Mutations in a 77-residue minibinder for a TetR/AcrR family regulator

The target is a TetR/AcrR family transcriptional regulator from Proteus mirabilis.

Target sequence: MRECYLLQVKHAVQKLDEVPTYDDKWQELTALFSLCVDHIYQCKNELIPLQEVISVLGWKEWEEIDANILIPRIQHCVDILFAEKQICAYSPAIVVNLIYGFITHIAINLKNEASLPKEACSDFKAIFADFLIGVKQASPQRHHHMA

Starting binder: GEEREREVRDYLLDEFESWADDLKEVAEELRRRGSRSSRAALRFAKRFARFDARAILPFLSPEQREAALRALEEVLS

In silico complex, binder last:
Amino acid sequence: MRECYLLQVKHAVQKLDEVPTYDDKWQELTALFSLCVDHIYQCKNELIPLQEVISVLGWKEWEEIDANILIPRIQHCVDILFAEKQICAYSPAIVVNLIYGFITHIAINLKNEASLPKEACSDFKAIFADFLIGVKQASPQRHHHMA
Amino acid sequence: GEEREREVRDYLLDEFESWADDLKEVAEELRRRGSRSSRAALRFAKRFARFDARAILPFLSPEQREAALRALEEVLS
């Protein structure tokens, strides 16, 4: 039912508004990711899988929703980090695409991992934190400390 | 089936290939740096790429599955 899918999207949007604005945009990105994963795990029995939501709405309508909600929140944080030169080796577009992909790919895969323990939520958070550390430590000196 | 299903398949493959290309660029830099935190980030990103490929493969045609697996191999190498 299309209306059920739109209601689920609207509820997820409202949850994202609970993430405060942080001065430290790495902390804001971490908070955004943590909220998304926690919401998925807390509601896993009631959530319609993301690929089913996208199949019913279509990619164009889904993109319009993300373009107005999740992606702008990520983009804003990454643009500030780039302007502050905390991200130098990569374009903001690459970093945004990777972060967005991490979030949506968890939502797609959660039903396929029903045998995983509840602790998988903290594993995804740890993976994301390690990724951000790697991006944050990127340097314009590409050949430094190789191997 | 439906035109929408084909559109979704094409989009999923395009998105995965775009994501994999971007991850490959970051992975090459992380490998060059070689730090403990960079290697940890790379290891976990590769694990996530495997999960992502598994999520989209059932939606893809046999030919599209080969393209997605090829993109995954480039990231994992």
């Amino acid at each position: 039912m299309r209306e059920c899918y739109l209601l689920q999207v609207k509820h997820a949007v409202q949850k994202l508004d609970e993430v405060p604005t942080y001065d430290d945009k790495w902390q804001e990105l971490t908070a955004l990711f943590s909220l998304c994963v926690d919401h998925i795990y807390q509601c896993k029995n009631e959530l319609i899988p993301l690929q089913e939501v996208i199949s019913v709405l279509g990619w164009k309508e889904w993109e319009e929703i993300d373009a107005n909600i999740l992606i702008p929140r990520i983009q804003h944080c990454v643009d500030i980090l780039f302007a502050e030169k905390q991200i130098c080796a990569y374009s903001p577009a690459i970093v945004v695409n990777l972060i967005y992909g991490f979030i949506t790919h968890i939502a797609i895969n959660l039903k396929n991992e029903a045998s995983l323990p509840k602790e998988a939520c903290s594993d995804f958070k740890a993976i994301f934190a390690d990724f951000l550390i790697g991006v944050k430590q990127a340097s314009p000196q590409r050949h430094h400390h190789m191997a | 089936g439906e035109e929408r299903e084909r559109e979704v398949r094409d989009y999923l493959l395009d998105e995965f290939e775009s994501w994999a290309d971007d991850l490959k660029e970051v992975a090459e830099e992380l490998r060059r740096r070689g730090s403990r935190s960079s290697r940890a980030a790379l290891r976990f990103a590769k694990r996530f790429a495997r999960f992502d490929a598994r999520a989209i493969l059932p939606f893809l045609s046999p030919e599209q599955r080969e393209a997605a697996l090829r993109a995954l191999e480039e990231v994992l190498s």

Every structure described here, and every verdict on binding, comes from a computer prediction and not from an experiment.

The first candidate carried three mutations in the binder: Glu7Asp, Arg33Tyr and Arg47Tyr. It is predicted to bind more weakly than the starting design, which therefore stayed in place. In the start, Arg33, on helix 1, used its side chain to hydrogen-bond to the backbone of the target's Gly134 and Gln137. Glu7 made only a light contact with the target's Trp59, and Arg47, on helix 2, had no steady contact. The model could not place the variant with confidence. Losing Arg33's polar side chain may have contributed, but the three changes can't be separated.

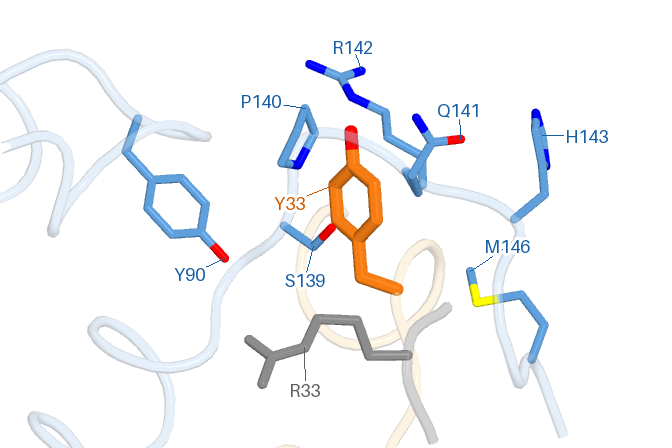
Close-up of Arg33Tyr laid onto the earlier design's pose, with the old side chain in gray, the new one in orange and target residues including Tyr90, Gln141 and Met146 in blue. Dashes in these pictures mark polar contacts in a single prediction; the text follows the consensus of the predictions, so the two can differ.

The next candidate had one mutation, Trp19Val, in the middle of helix 1. Predicted binding is reduced, so the starting design was kept. Trp19 had been lying against the target's Leu98, Gly101, Phe102 and His105. Valine is much smaller and has no aromatic ring, so it probably leaves much of that surface uncovered. The model gave no trustworthy position for the variant.

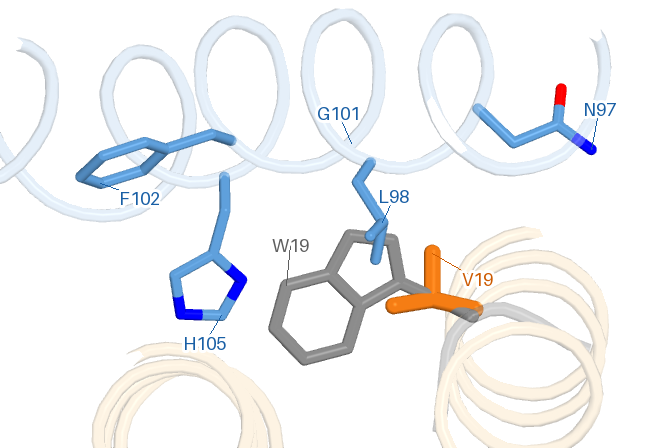
Close-up of Trp19Val beside the target's Asn97, Leu98, Gly101, Phe102 and His105.

Two neighbors on helix 1 changed together in the following candidate, Asp14Arg and Glu15Lys. It comes out ahead in the prediction and became the best design so far. Glu15 had sat near the target's Glu63, two negative charges side by side. Lys15 formed a salt bridge with that same Glu63, while Arg14 touched the target's Trp59 lightly where Asp14 had touched nothing. Turning a repulsion into an attraction is a likely reason for the gain, though Arg14 may share in it. The binder's Arg47 also picked up a contact with the target's Ile127.

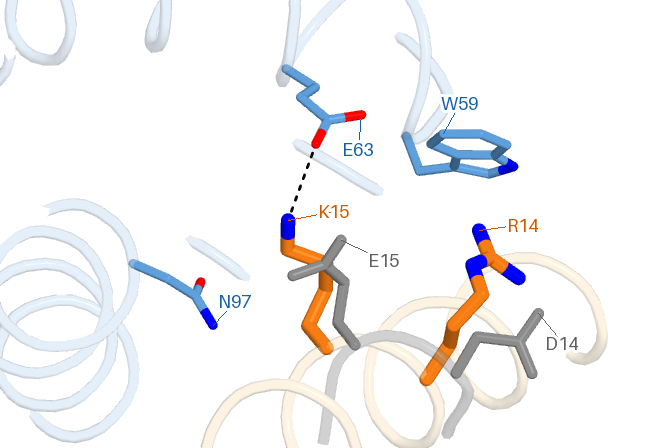
Close-up of Glu15Lys and Asp14Arg near the target's Trp59, Glu63 and Asn97.

With those two changes carried forward, Asp22Tyr was tried on helix 1. This is predicted to diminish binding by a wide margin, and it was dropped. Asp22 hydrogen-bonded to the target's Asn97 and rested against Ile94 and Leu98. Tyrosine is far bulkier and lacks the carboxylate, so it probably suits this small polar spot badly. No confident placement came back for the variant.

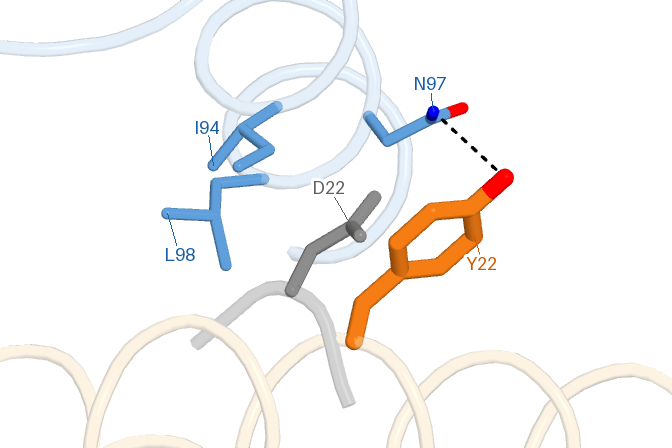
Close-up of Asp22Tyr beside the target's Ile94, Asn97 and Leu98.

Helix 2 was next, with Phe48Asp. The candidate is much less likely to bind, by the model, and the best design so far did not change. Phe48 had been packed against the target's Phe102. Aspartate replaces an aromatic ring with a negative charge, which is presumably costly next to a greasy surface. Again the model found no pose it could trust.

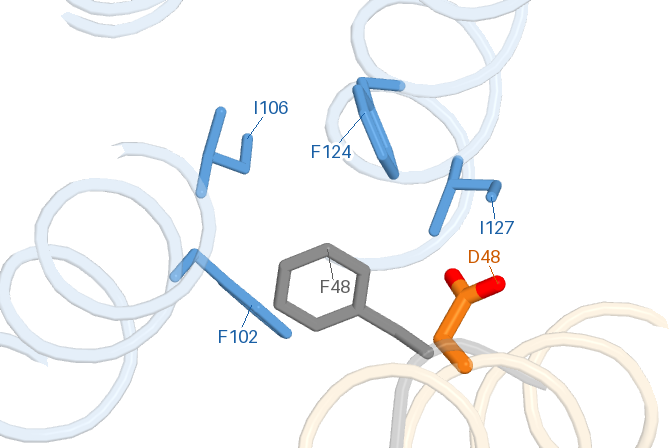
Close-up of Phe48Asp laid onto the earlier design's pose, with the target's Phe102, Ile106, Phe124 and Ile127.

Trp19Val then came back, this time paired with Glu29Phe, also on helix 1. Predicted binding is reduced, and neither mutation was kept. Val19 kept only light contacts with the target's Asn97, Leu98, Gly101 and His105, and the hydrogen bond from Trp19's side chain to the backbone of Leu98 was gone. Phe29 did rest on the target's Ala89 and Tyr90, where Glu29 had met only Tyr90. That extra contact did not make up for the whole, perhaps because the small valine fills so little space.

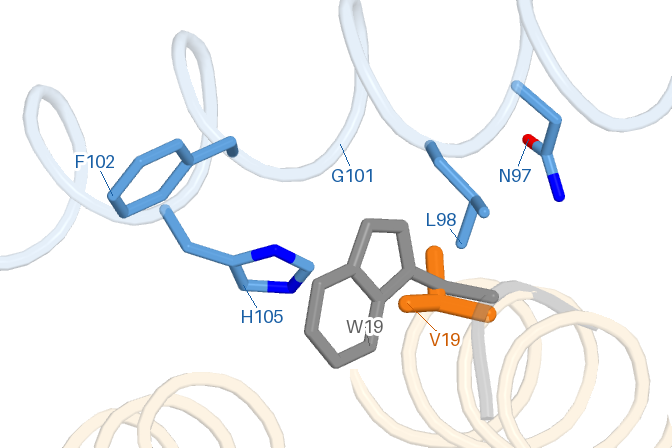
Close-up of Trp19Val, from the candidate that also carried Glu29Phe, with the target's Asn97, Leu98, Gly101, Phe102 and His105.

The new lysine was tested directly by Lys15Tyr. The result is predicted to bind far more weakly, so Lys15 stayed. Lysine had been paired with the target's Glu63 through a salt bridge, and tyrosine has no positive charge to offer in return. That loss is the simplest explanation, although the model gave no confident pose from which to check it.

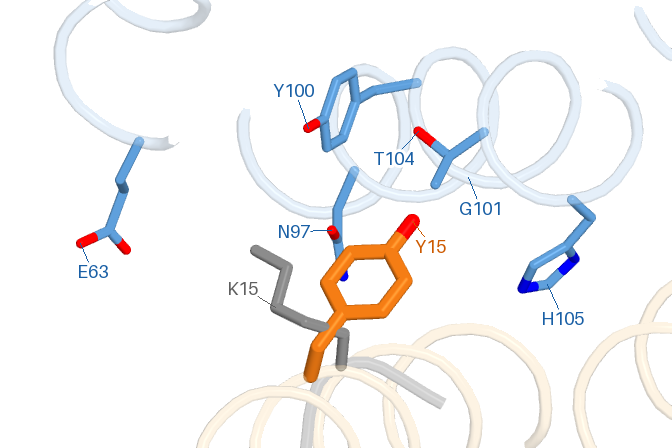
Close-up of Lys15Tyr near the target's Glu63, Asn97, Tyr100, Gly101, Thr104 and His105.

Another helix 1 pair followed, Asp22Tyr with Arg33His. It falls far behind in the prediction, and the best design so far was kept. Asp22 was still hydrogen-bonded to the target's Asn97, and Arg33's side chain to the backbone of Gln137. Asp22Tyr had already failed by itself, probably through its bulk and lost charge, so this result says little about histidine at 33. The variant had no reliable placement.

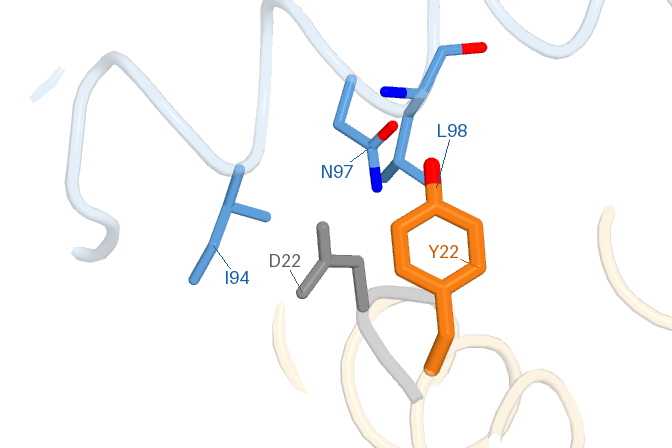
Close-up of Asp22Tyr laid onto the earlier design's pose, beside the target's Ile94, Asn97 and Leu98.

Arg4Gln, near the start of helix 1, was then combined with Phe44Val on helix 2. Predicted binding is essentially unchanged, and the candidate was not adopted. Arg4 had used its side chain to hydrogen-bond to the backbone of the target's Ser55 and Val56, whereas Gln4 only grazed Ser55. Val44 kept Phe44's contact with Ile127 but lost the one with Asp130. Phe48 gained a contact with Ile127, which may have offset some of the loss.

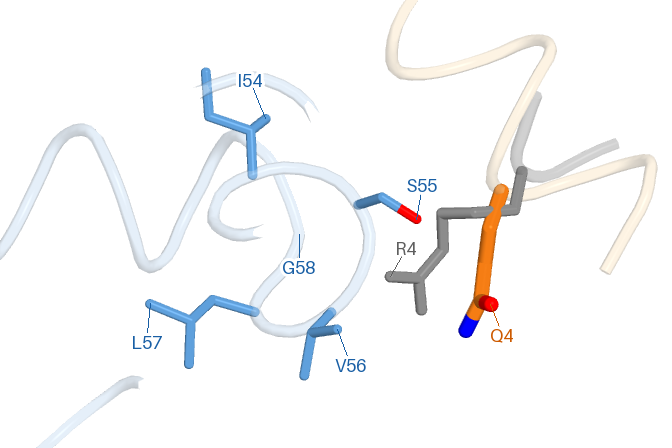
Close-up of Arg4Gln beside the target's Ile54, Ser55, Val56, Leu57 and Gly58.

The next candidate changed one helix 1 residue, Glu25Leu. The mutation is predicted to boost binding, and it was carried forward. Glu25 had rested against the target's Ile94, and Leu25 touched that residue only lightly. The contacts therefore don't show a tighter fit. A plausible reason is that a charged side chain no longer sits beside a nonpolar one.

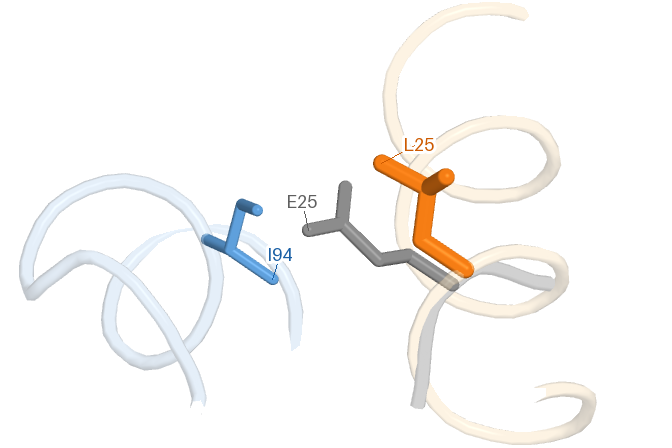
Close-up of Glu25Leu beside the target's Ile94.

Tyr11Phe, on helix 1, removes a single hydroxyl group. Even so, the candidate is predicted to bind much more weakly, and Tyr11 was retained. The tyrosine had been nestled among the target's Ile54, Trp59, Trp62 and Glu63. Phenylalanine keeps the ring, so the hydroxyl's polarity seems to matter here, possibly because Glu63 is close. The model did not settle on a pose for the variant.

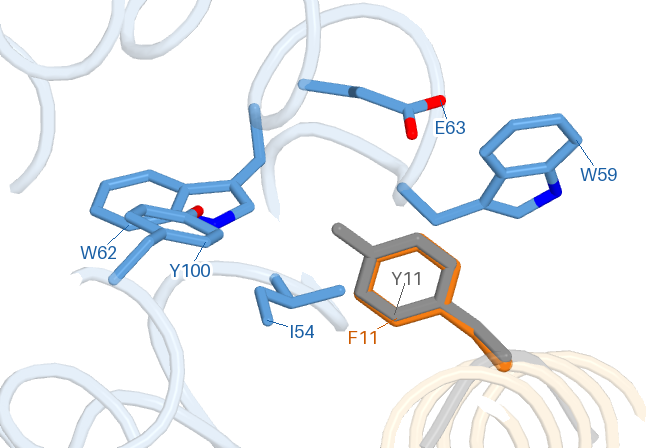
Close-up of Tyr11Phe among the target's Ile54, Trp59, Trp62, Glu63 and Tyr100.

The same Tyr11Phe was tried again with Ala55Ser on helix 2. Once more the candidate is far less likely to bind, by the model, and nothing was kept. This time there were contacts to read: Phe11 held on to the target's Trp59 but lost Ile54, Trp62 and Glu63. Ser55 made only light contacts, with His105, Ile108, Asn109 and Asn112, where Ala55 had rested on Asn109. The missing hydroxyl at 11 is again the likely main cause, since that mutation had fared just as badly alone.

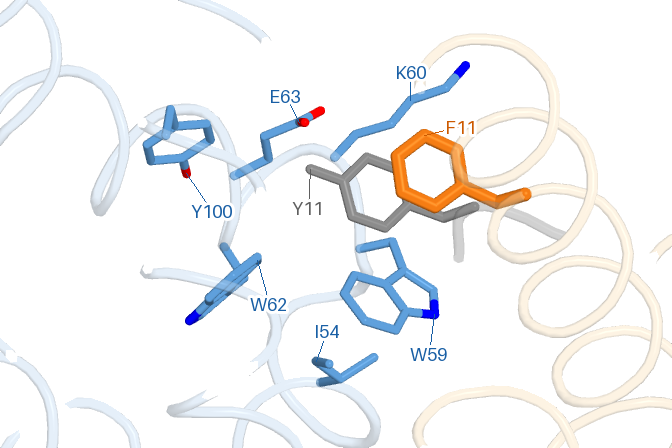
Close-up of Tyr11Phe, from the candidate that also carried Ala55Ser, with the target's Ile54, Trp59, Lys60, Trp62, Glu63 and Tyr100.

Asp22Tyr was then repeated by itself, now in the design carrying Leu25. Predicted binding is again greatly reduced, and Asp22 remained. The aspartate still had its hydrogen bond to the target's Asn97 and its contacts with Ile94 and Leu98. The changed neighbor did not rescue tyrosine, which fits the idea that the side chain is too large and has lost a useful charge. No confident pose was found.

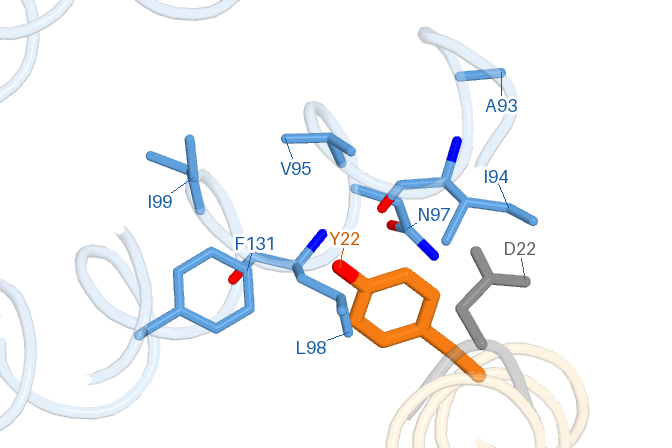
Close-up of Asp22Tyr laid onto the earlier design's pose, near the target's Ile94, Asn97, Leu98 and Phe131.

Two helix 2 mutations came next, Phe48Trp and Ala55Val. The pair is predicted to bind more tightly and became the best design so far. Phe48 had contacted the target's Phe102, Ile106 and Phe124; Trp48 kept all three and added Phe33 and Ile127. Val55 moved from Asn109 to the nonpolar Ile108. Tyr11 gained a hydrogen bond to Glu63, while Phe51 lost Ile106. More nonpolar surface on helix 2 is a reasonable explanation, but the two mutations can't be ranked against each other.

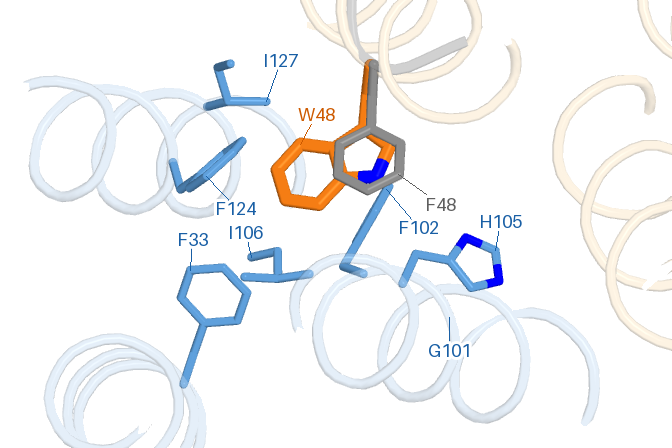
Close-up of Phe48Trp among the target's Phe33, Phe102, His105, Ile106, Phe124 and Ile127.

Glu5Gln, on helix 1, and Ser37Asn, at the start of helix 2, were combined in the following candidate. It comes out behind in the prediction and was set aside. Position 5 had no steady contact before or after. Asn37 gained one with the target's Ile133, where Ser37 had none, but Trp48 lost its contact with Phe33. These small shifts don't clearly explain the drop.

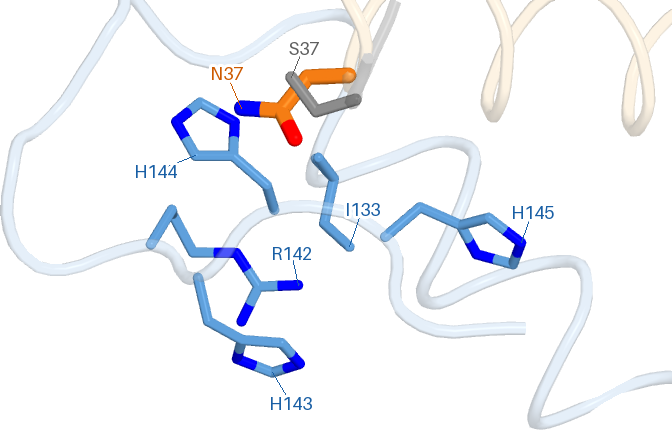
Close-up of Ser37Asn near the target's Ile133, Arg142, His143, His144 and His145.

Trp48Phe then reversed the earlier change at 48, alongside Phe59Tyr near the end of helix 2. This candidate is predicted to bind far more weakly, so Trp48 and Phe59 both stayed. Phe48 lost the target's Phe33 and Ile127. Tyr59 kept Gln51 but lost Ile108 and Asn109, perhaps because its added hydroxyl suits that partly nonpolar spot less well. Which mutation did more harm is unclear.

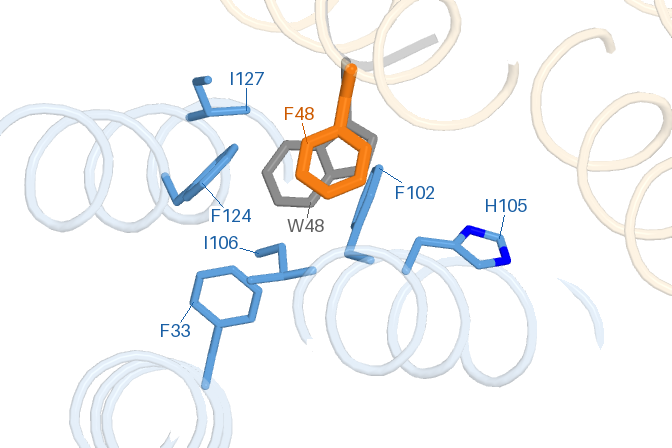
Close-up of Trp48Phe among the target's Phe33, Phe102, His105, Ile106, Phe124 and Ile127.

Trp48Phe was made once more, now with Ser37Glu and Asp52Ala, all on helix 2. Predicted binding is improved, and all three mutations were carried forward. Phe48 again gave up the target's Phe33 and Ile127, and Ala52 lost Asp52's hydrogen bond to His105 while still touching that residue. In return, Glu37 met Ile133, Phe44 reached Phe102 and Phe131, and Phe51 regained Ile106. The added aromatic and nonpolar contacts may outweigh the losses, but no single mutation can take the credit.

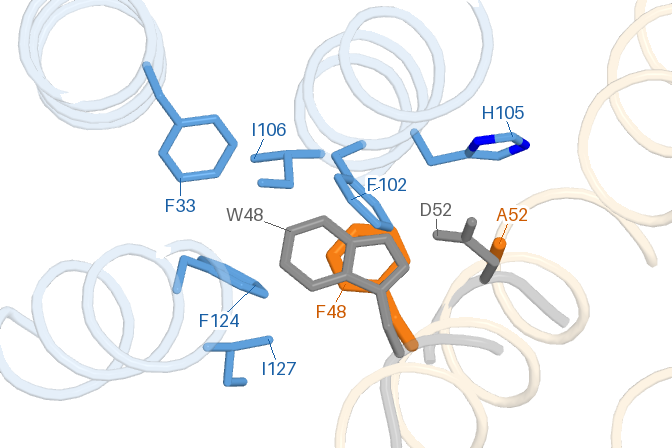
Close-up of Trp48Phe and Asp52Ala near the target's Phe33, Phe102, His105, Ile106, Phe124 and Ile127.

Ala41Met and Ile56Val, both on helix 2, were tried on that design. The candidate is predicted to bind far more weakly, and neither was kept. Met41 made more contact than Ala41, reaching the target's Phe131, Gly134 and Val135. Yet on helix 1, Trp19 lost Phe102, Val26 lost Leu98 and Leu30 lost Gly134. The larger methionine may have pushed the helices out of a good fit, though Ile56Val could also have contributed.

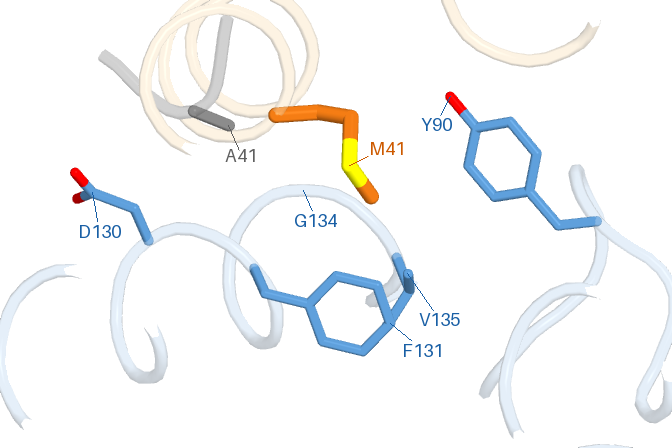
Close-up of Ala41Met near the target's Tyr90, Asp130, Phe131, Gly134 and Val135.

The overall best is thus the design with Ser37Glu, Trp48Phe and Asp52Ala, built on Arg14, Lys15, Leu25 and Val55. It is predicted to bind far better than the start.

Best design: GEEREREVRDYLLRKFESWADDLKLVAEELRRRGSRESRAALRFAKRFARFAARVILPFLSPEQREAALRALEEVLS

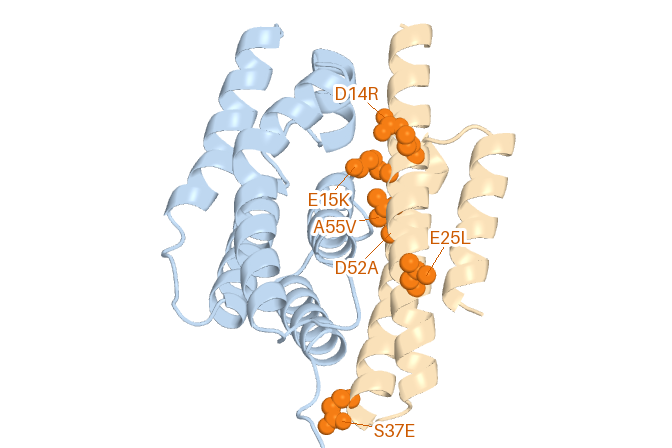
The whole final complex, with the target in pale blue, the binder in pale orange and the side chains that differ from the start as orange spheres.

Taken together, the predictions favor a binder whose helix 1 mixes precise polar contacts with one large aromatic. Position 11 wants tyrosine, hydroxyl included, beside the target's Trp59 and Glu63. Position 15 wants a positive charge facing Glu63; tyrosine did badly there, and the original glutamate was a like charge. Position 19 wants tryptophan against Leu98, Gly101 and His105, not a small valine. Position 22 wants aspartate by Asn97, and tyrosine failed there every time. At 25, leucine was favored over glutamate.

On helix 2, position 48 wants an aromatic side chain against Phe102, Ile106 and Phe124, never a negative charge. Whether phenylalanine or tryptophan is better depended on the accompanying mutations. Valine at 55 and alanine at 52 arrived in favorable combinations, so their own worth is unproven. At 37, glutamate came with a gain and asparagine with a loss, each in mixed company. Arg4 seems less critical, since its swap to glutamine, made with Phe44Val, changed little. Arg33 is best left alone until it has been tested by itself, and added bulk at 41 calls for caution. More contact at one position does not guarantee a better prediction if contacts elsewhere are lost.